# Designing a minibinder against the molybdopterin converting factor of Halobacteria

## The site and the starting design

The most distinctive residue of this site is a phenylalanine near the end of the chain, carried on a strand just before a flexible-looking, glycine-rich tail. It offers a binder a flat, greasy aromatic surface, while arginines and a lysine close by offer positive charge. The target is the molybdopterin converting factor from Halobacteria, possibly a single domain of it.

Target sequence: MELELRFFATFREAVGQKEVRRTVADGLSVGDALSELEAEYDGLEGKLLEDGSIRPQLSVLKNGRDVAHMAGTDTILEDGDRLSVFPPVAGG

Starting binder sequence: PLSPEEESLIKKEILLSGIEGFADLYYENGDEKGAEELSKRLEKVFSPELVEDIKEVAKEIVENQ

Predicted starting complex, target first:
């Protein structure tokens, strides 16, 4: 199945592009997708998951809705889903 | 006093609220004045570029309803 990945702010810089289309296994979970992204992009390694969970300050959105309000990392992705990843926004 | 972790979580809530606000005001109701006011408020916390990204994501909420 196909996913539309969007990276914002410092994650966009780490990946080198804002949008990535990625072919993944059918029925892939959000947690598995994030793990694949950490493995593929050096700039994301250790930035998305902590002990198998989404790091609390991140915003990981499935079609504009925070997956923390769904099943978190266990949320199942569907063909054509848009997964948007925002880094922690530091105070300043 | 808030820790850096607490500040980051508060800003995550502001970001998520902004996404829902733009979805409601701009994309569902066509309230351009309300959306412009929301944009100005968010730019006090976030860069203009991040505010535009928030608007883009808000569009996805409407498209998936």
């Amino acid at each position: 199945m196909e996913l539309e990945l969007r990276f914002f702010a410092t994650f966009r810089e780490a990946v080198g592009q804002k949008e990535v289309r990625r072919t993944v296994a059918d029925g892939l979970s959000v947690g598995d997708a994030l793990s694949e992204l950490e493995a593929e992009y050096d700039g994301l390694e250790g930035k998305l998951l902590e002990d198998g969970s989404i790091r609390p300050q991140l915003s990981v959105l499935k079609n504009g809705r925070d997956v923390a309000h769904m099943a978190g990392t266990d949320t199942i992705l569907e063909d054509g889903d848009r997964l948007s990843v925002f880094p922690p926004v530091a105070g300043g | 006093p808030l820790s850096p972790e607490e500040e980051s979580l508060i800003k995550k809530e502001i970001l998520l609220s902004g996404i829902e606000g733009f979805a409601d005001l701009y994309y569902e109701n066509g309230d351009e004045k309300g959306a412009e006011e929301l944009s100005k408020r968010l730019e006090k916390v976030f860069s203009p570029e991040l505010v535009e990204d928030i608007k883009e994501v808000a569009k996805e909420i409407v498209e998936n309803q």

The phenylalanine is F86. With F8 it forms the nonpolar part of the site, ringed by the target's basic residues R6, R12, K18 and R82. Two loops complete the surface: P56, Q57 and L58 in one, and the tail from P88 to G92 in the other. D66 adds a lone acidic spot.

The binder is a 65-residue minibinder. Its helix 1 ran along the two loops, and its helix 3 crossed the phenylalanines and the basic residues. Both the structures and the outcomes described here were computed from modeled complexes, and none was measured. Each variant was built from the best design so far and compared with it.

## E60D

Residue 60 sits on helix 3. In the starting design, E60 formed a salt bridge with target R6, contacted N63 and R82, and made a side-chain H-bond to the backbone of G64. The mutation shortened the side chain but kept its charge.

The variant scored above the starting design and became the best design so far. D60 kept R6 and added a salt bridge with R82, while the H-bond to G64 disappeared. The likely reason is charge: one acid now paired with two arginines. Elsewhere, the binder's D53 gained contact with F86 and K11 lost G91.

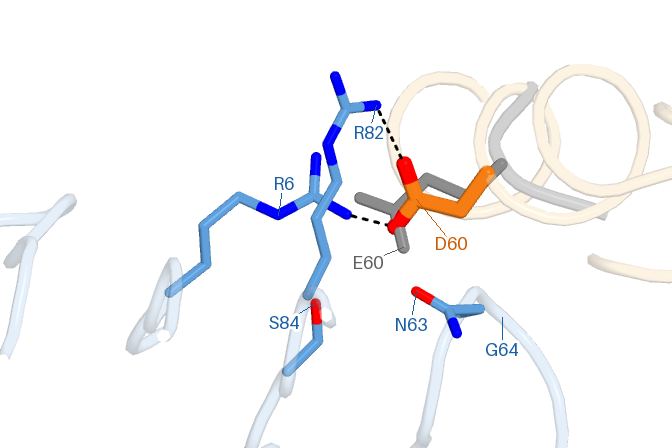
Close-up of E60D, with the old side chain in gray, the new one in orange and target residues R6, N63, G64, R82 and S84 in blue. In every panel, a dashed line is a polar contact in that particular model; the text goes by what most predictions agree on, which may be fewer bonds.

## K11L + G18A

Both mutations fell on helix 1. K11 lay against V89 and A90 in the target's tail, whereas G18 had no steady contact with the target.

The pair was predicted to be tolerated, scoring about level with the best design so far, which stayed in place. L11 touched the same two residues, and A18 still touched nothing. Unchanged contacts fit an unchanged outcome; the carbon chain of a lysine can cover small nonpolar residues much as leucine does.

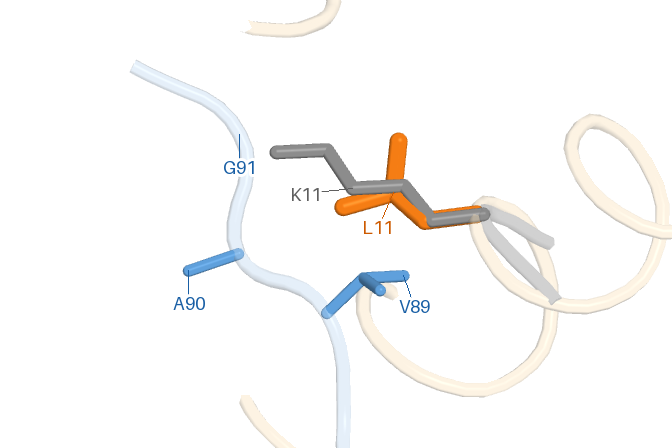
Close-up of K11L, with target residues V89, A90 and G91.

## S8E + D53Q

S8, on helix 1, rested on Q57. D53, on helix 3, lay against F8 and F86, in a region that also holds R12 and K18. One mutation added a negative charge and the other removed one.

This variant scored far below the best design so far and was not carried forward. E8 touched Q57 and P88. Q53 kept F8, lost F86, and picked up R12 and a side-chain H-bond to the backbone of A9. The binder's E49 lost its salt bridge with R12, and E56 exchanged K18 for R12. Losing an acid beside basic residues may have hurt, but the pair does not show which mutation was responsible.

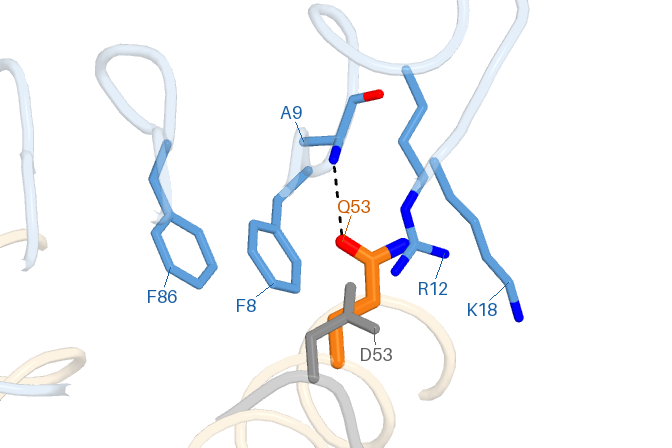
Close-up of D53Q, with target residues F8, A9, R12, K18 and F86.

## V57F + Q65H

V57, in the middle of helix 3, lay against both F8 and F86. Q65, at the binder's very end, made only slight contact with R65 of the target.

The variant was expected to be a much weaker binder, and the best design so far stayed as it was. Neither new side chain could be placed reliably, so there are no new contacts to interpret. Phenylalanine is much larger than valine, and lack of room at position 57 is a plausible cause, though Q65H was changed too.

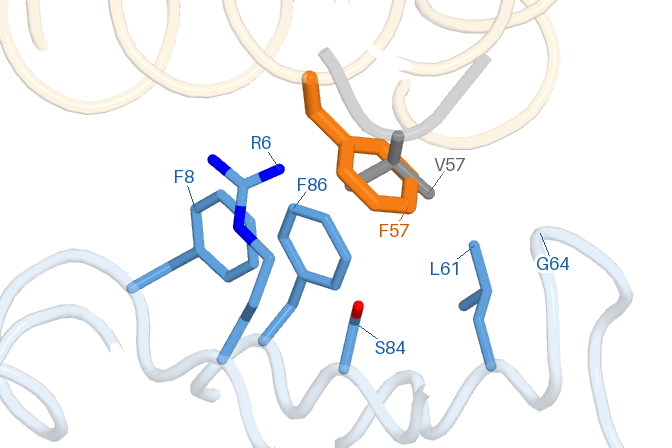
Close-up of V57F, with target residues R6, F8, L61, G64, S84 and F86.

## E7I + S8E

These neighbors sit near the start of helix 1. E7 made only slight contact with A90, and S8 rested on Q57. Together the mutations moved a negative charge one position along and put a nonpolar side chain in its old place.

The pair was predicted to boost binding, and it was carried forward as the new best design so far. I7 settled against G91, and E8 reached P88 as well as Q57. K11 also gained a side-chain H-bond to the backbone of A90. Fuller contact with the target's tail is a reasonable explanation, but the two mutations cannot be credited separately.

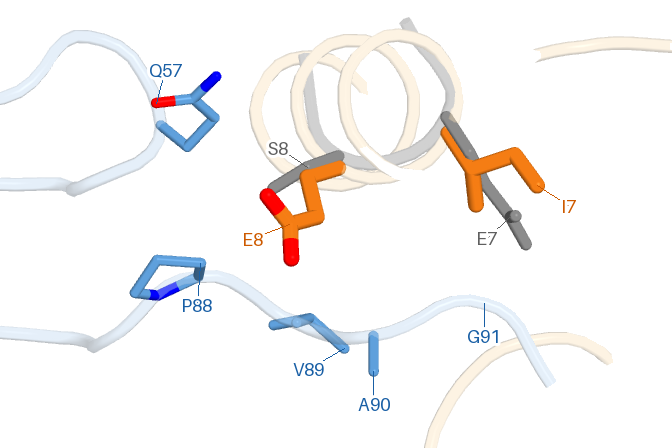
Close-up of S8E and E7I, with target residues Q57, P88, V89, A90 and G91.

## K11F + K12I

K11 lay against V89 and A90 and H-bonded to the backbone of A90. Its neighbor K12 had a denser set of contacts: side-chain H-bonds to the backbone of P56 and L58, contact with Q57 and L58, and a salt bridge with D66. Both lysines became nonpolar.

The result was a predicted loss, and the variant was dropped. F11 still covered V89 and A90, but I12 touched only Q57, and the binder's L9 lost both P56 and Q57. E8 gained new contacts with V89 and A90. The likeliest cost was the loss of lysine's charge and H-bonds at position 12, although F11 may have contributed.

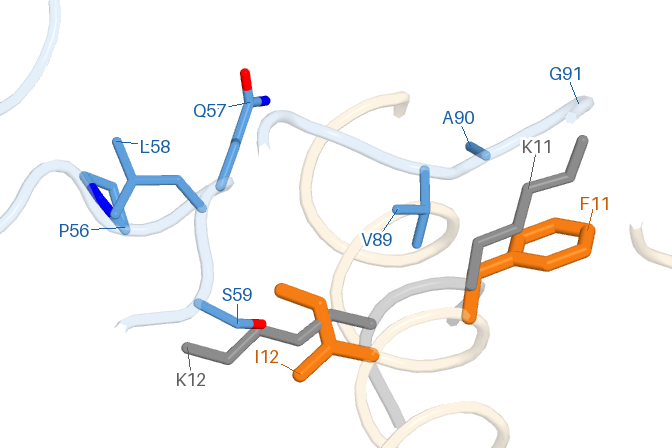
Close-up of K12I and K11F, with target residues P56, Q57, L58, S59, V89, A90 and G91.

## I19L + E63D

I19, toward the end of helix 1, made slight contact with L61 and G64. E63, on helix 3, formed a salt bridge with R82. Both mutations were conservative: one rearranged a nonpolar side chain, and the other shortened an acid.

The variant scored above the best design so far and replaced it. L19 now made firm contact with L61, and D63 kept the salt bridge with R82. V57 gained S84, while L50 lost V89 and D53 lost F86. Better nonpolar contact at L61 may explain the gain, but the share owed to E63D is unknown.

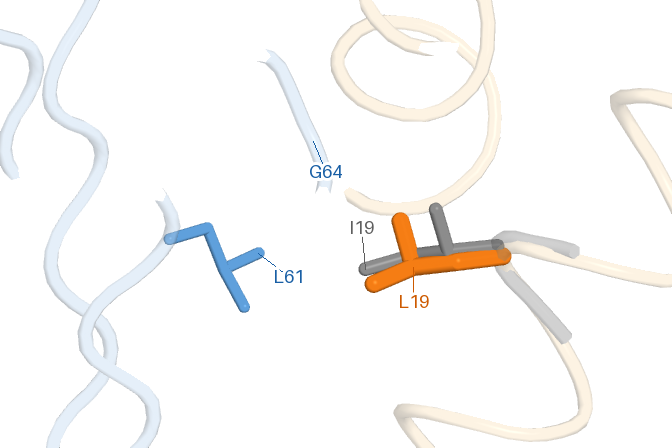
Close-up of I19L, with target residues L61 and G64.

## F46W + N64T

F46, in a loop of the binder, lay against V89. N64, near the end of helix 3, lay against N63.

Together these mutations were predicted to be severely damaging, and they were not kept. Yet W46 still touched V89 and T64 still touched N63. The recorded losses lay elsewhere: K11 gave up its H-bond to A90, and I61 its contact with R65. These changes seem too modest to account for so large a drop.

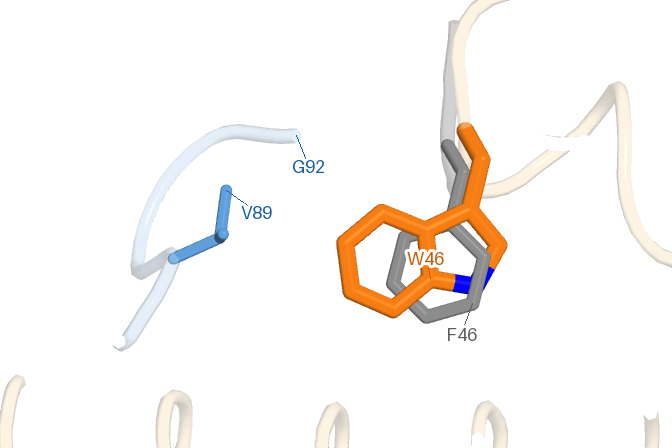
Close-up of F46W, with target residues V89 and G92.

## K12M

This single mutation tested K12 alone. The lysine still H-bonded to the backbone of P56 and L58, contacted Q57 and L58, and paired with D66. Methionine has similar length but no charge.

The variant was expected to be a far weaker binder, and the best design so far stood. M12 touched L58 and S59, but the H-bonds and the salt bridge were gone. Contacts made by L9, K11 and L19 also thinned. Length without charge apparently could not satisfy D66.

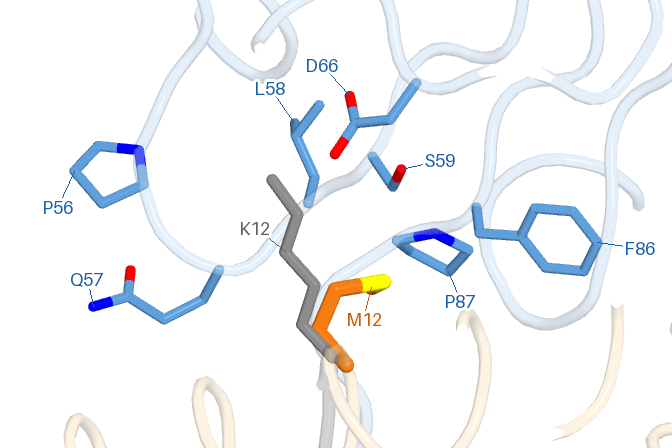
Close-up of K12M, with target residues P56, Q57, L58, S59, D66, F86 and P87.

## E8D + L9K

E8 touched Q57 and P88, and L9 lay against P56 and Q57. The first mutation shortened an acid; the second put a charge where a nonpolar side chain had been.

The pair scored far below the best design so far and was set aside. D8 exchanged P88 for V89, and K9 kept only a slight contact with Q57. K12 lost its H-bond to P56. A charged lysine is a poor substitute for leucine against proline, which probably contributed, but the effect of E8D was not isolated.

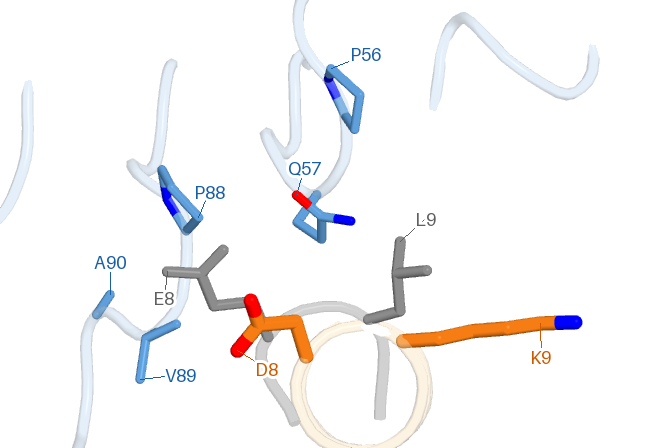
Close-up of E8D and L9K, with target residues P56, Q57, P88, V89 and A90.

## L19F

L19 lay against L61. Phenylalanine would keep the position nonpolar while making it larger and aromatic.

Despite that similarity, a large predicted loss followed, and L19 was retained. F19 still touched L61 and even added F86, which D53 also regained. The contacts therefore do not explain the result; the bulk of the ring may carry a cost that they do not show.

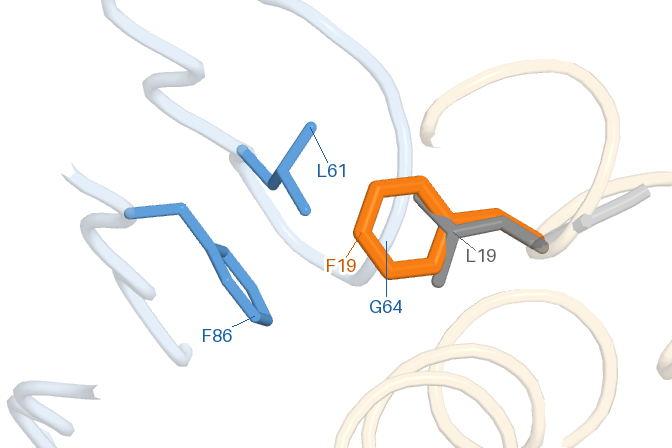
Close-up of L19F, with target residues L61, G64 and F86.

## K12L

Position 12 was changed alone again, this time to leucine. At stake were the same H-bonds to P56 and L58, the contacts with Q57 and L58, and the salt bridge with D66.

The mutation was predicted to diminish binding strongly, so K12 remained. L12 had no reliable placement in the model. As with methionine, leucine cannot offer D66 a positive charge, and that is the simplest explanation.

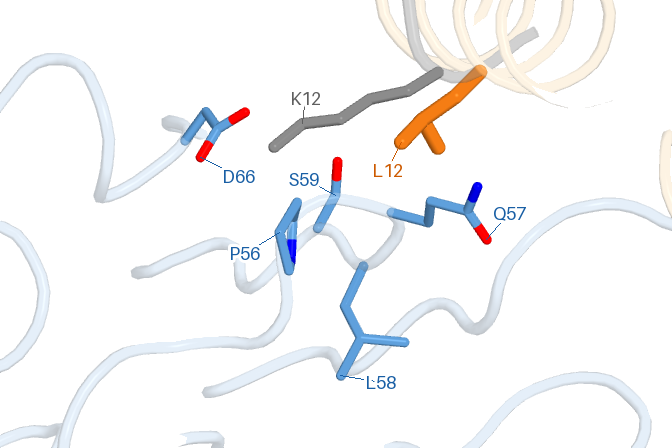
Close-up of K12L, with target residues P56, Q57, L58, S59 and D66.

## V57Y + N64S

V57 now touched S84 as well as F8 and F86, and N64 lay against N63. Tyrosine brought a large ring with a polar end; serine was a smaller polar replacement.

This variant too scored far below the best design so far, which was left unchanged. Neither new side chain was placed with confidence. The size of tyrosine is again a plausible problem at position 57, with N64S a possible contributor.

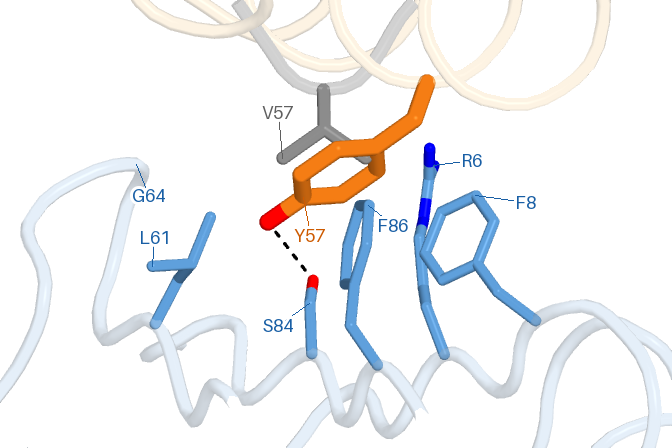
Close-up of V57Y, with target residues R6, F8, L61, G64, S84 and F86.

## K12R + I61Y

K12R kept the positive charge of the lysine that bound P56, L58, Q57 and D66. I61, on helix 3, lay against G64 and R65.

The pair was expected to be a weaker binder and was not adopted. The binder's new arginine kept D66, Q57 and the H-bond to L58, but lost the one to P56. Y61 kept G64 and R65, and its backbone H-bonded with that of N63. Salt bridges from E20 to R65 and from D63 to R82 were lost, which may have outweighed new contacts with F86 from D53 and I54.

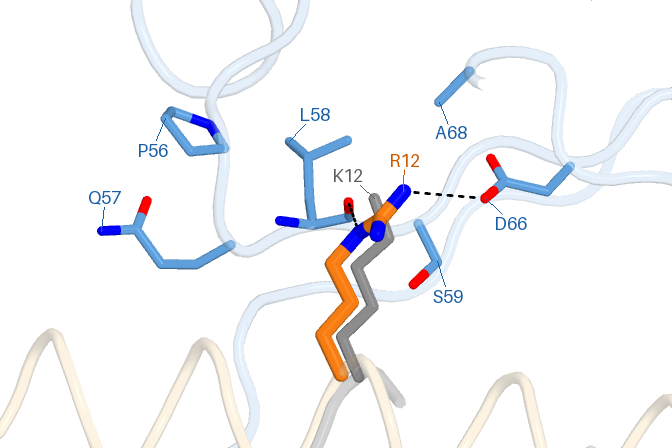
Close-up of K12R, with target residues P56, Q57, L58, S59, D66 and A68.

## D53L

D53 touched F8, with the basic residues R12 and K18 nearby. Here it was changed alone, from an acid to a nonpolar side chain.

The mutation was predicted to be highly damaging, and D53 stayed. L53 could not be placed reliably. Leucine might have been expected to suit F8, so the loss of negative charge near R12 and K18 is the more likely reason.

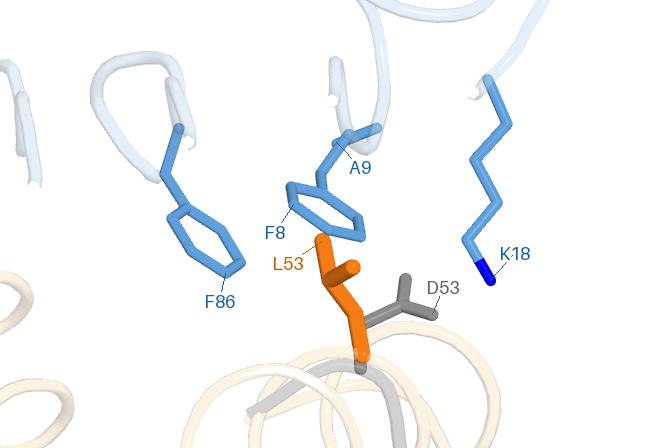
Close-up of D53L, with the variant laid onto the earlier design's pose and target residues F8, A9, K18 and F86 shown.

## E5D + D60E

E5, at the start of helix 1, contacted Q57 and H-bonded to it. D60 held salt bridges with R6 and R82. One acid was shortened and the other lengthened, the latter restoring the starting residue.

The variant scored below the best design so far and went no further. D5 barely reached Q57. E60 kept R6 and recovered its H-bond to G64 but lost the salt bridge with R82, as did D63. Weaker pairing with R82 is a likely cause, with the loss at Q57 a possible second.

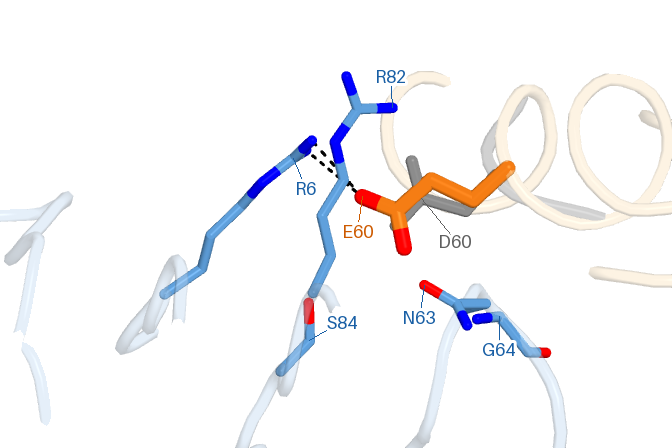
Close-up of D60E, with target residues R6, N63, G64, R82 and S84.

## E8K

E8 lay against Q57 and P88. This single mutation reversed its charge.

A predicted loss resulted, and E8 was kept. K8 still touched Q57 and P88 and added A90, so the contacts do not explain the outcome. They show only that more contact did not mean a better score.

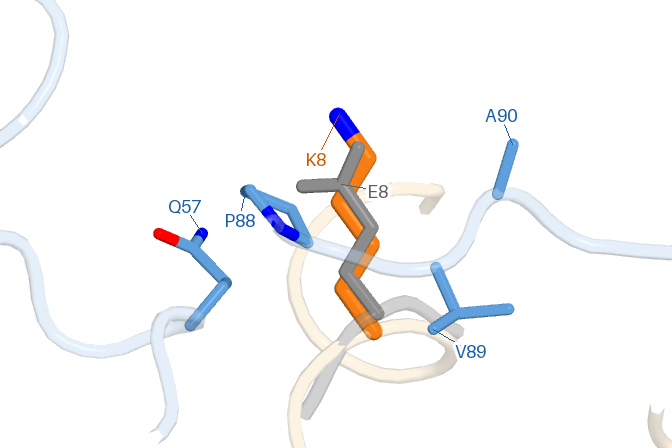
Close-up of E8K, with target residues Q57, P88, V89 and A90.

## The best design overall

The best design combined E60D, E7I, S8E, I19L and E63D, and was predicted to bind far better than the starting design.

Final binder sequence: PLSPEEIELIKKEILLSGLEGFADLYYENGDEKGAEELSKRLEKVFSPELVEDIKEVAKDIVDNQ

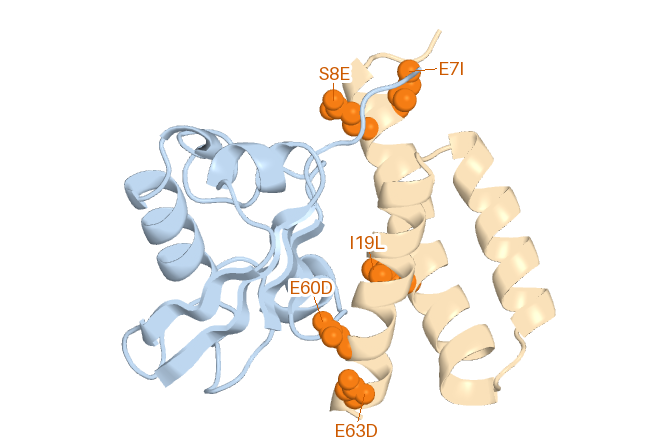
The whole final complex, with the target in pale blue, the binder in pale orange and the side chains that differ from the start as orange spheres.

## What this target wants from a binder

The predictions favor a lysine at position 12, between the P56–L58 loop and D66. Methionine and leucine each did far worse alone. Isoleucine and arginine also accompanied losses, though in pairs, so positive charge may be necessary without being sufficient.

On helix 3, they favor acids facing the basic residues. Aspartate at 60 did better than glutamate when tested alone, and D53 should stay: leucine alone was very damaging, and glutamine was part of a poor pair. D63 also paired with R82, but its own effect is untested.

Nonpolar positions appear to need a close fit rather than more bulk. Leucine at 19 arrived in a favorable pair, while phenylalanine there was strongly unfavorable alone. Valine at 57 suits the space by F8 and F86; both larger aromatic replacements came in poor pairs. L9 is best kept nonpolar, with the caution that its lysine replacement was tested alongside E8D.

Near the tail, isoleucine at 7 and glutamate at 8 were favored together, and lysine at 8 was unfavorable. Position 11 seems more forgiving, since leucine was tolerated there. Above all, the predictions advise against trading a charge that has a partner for grease, or judging a mutation by the number of its contacts alone.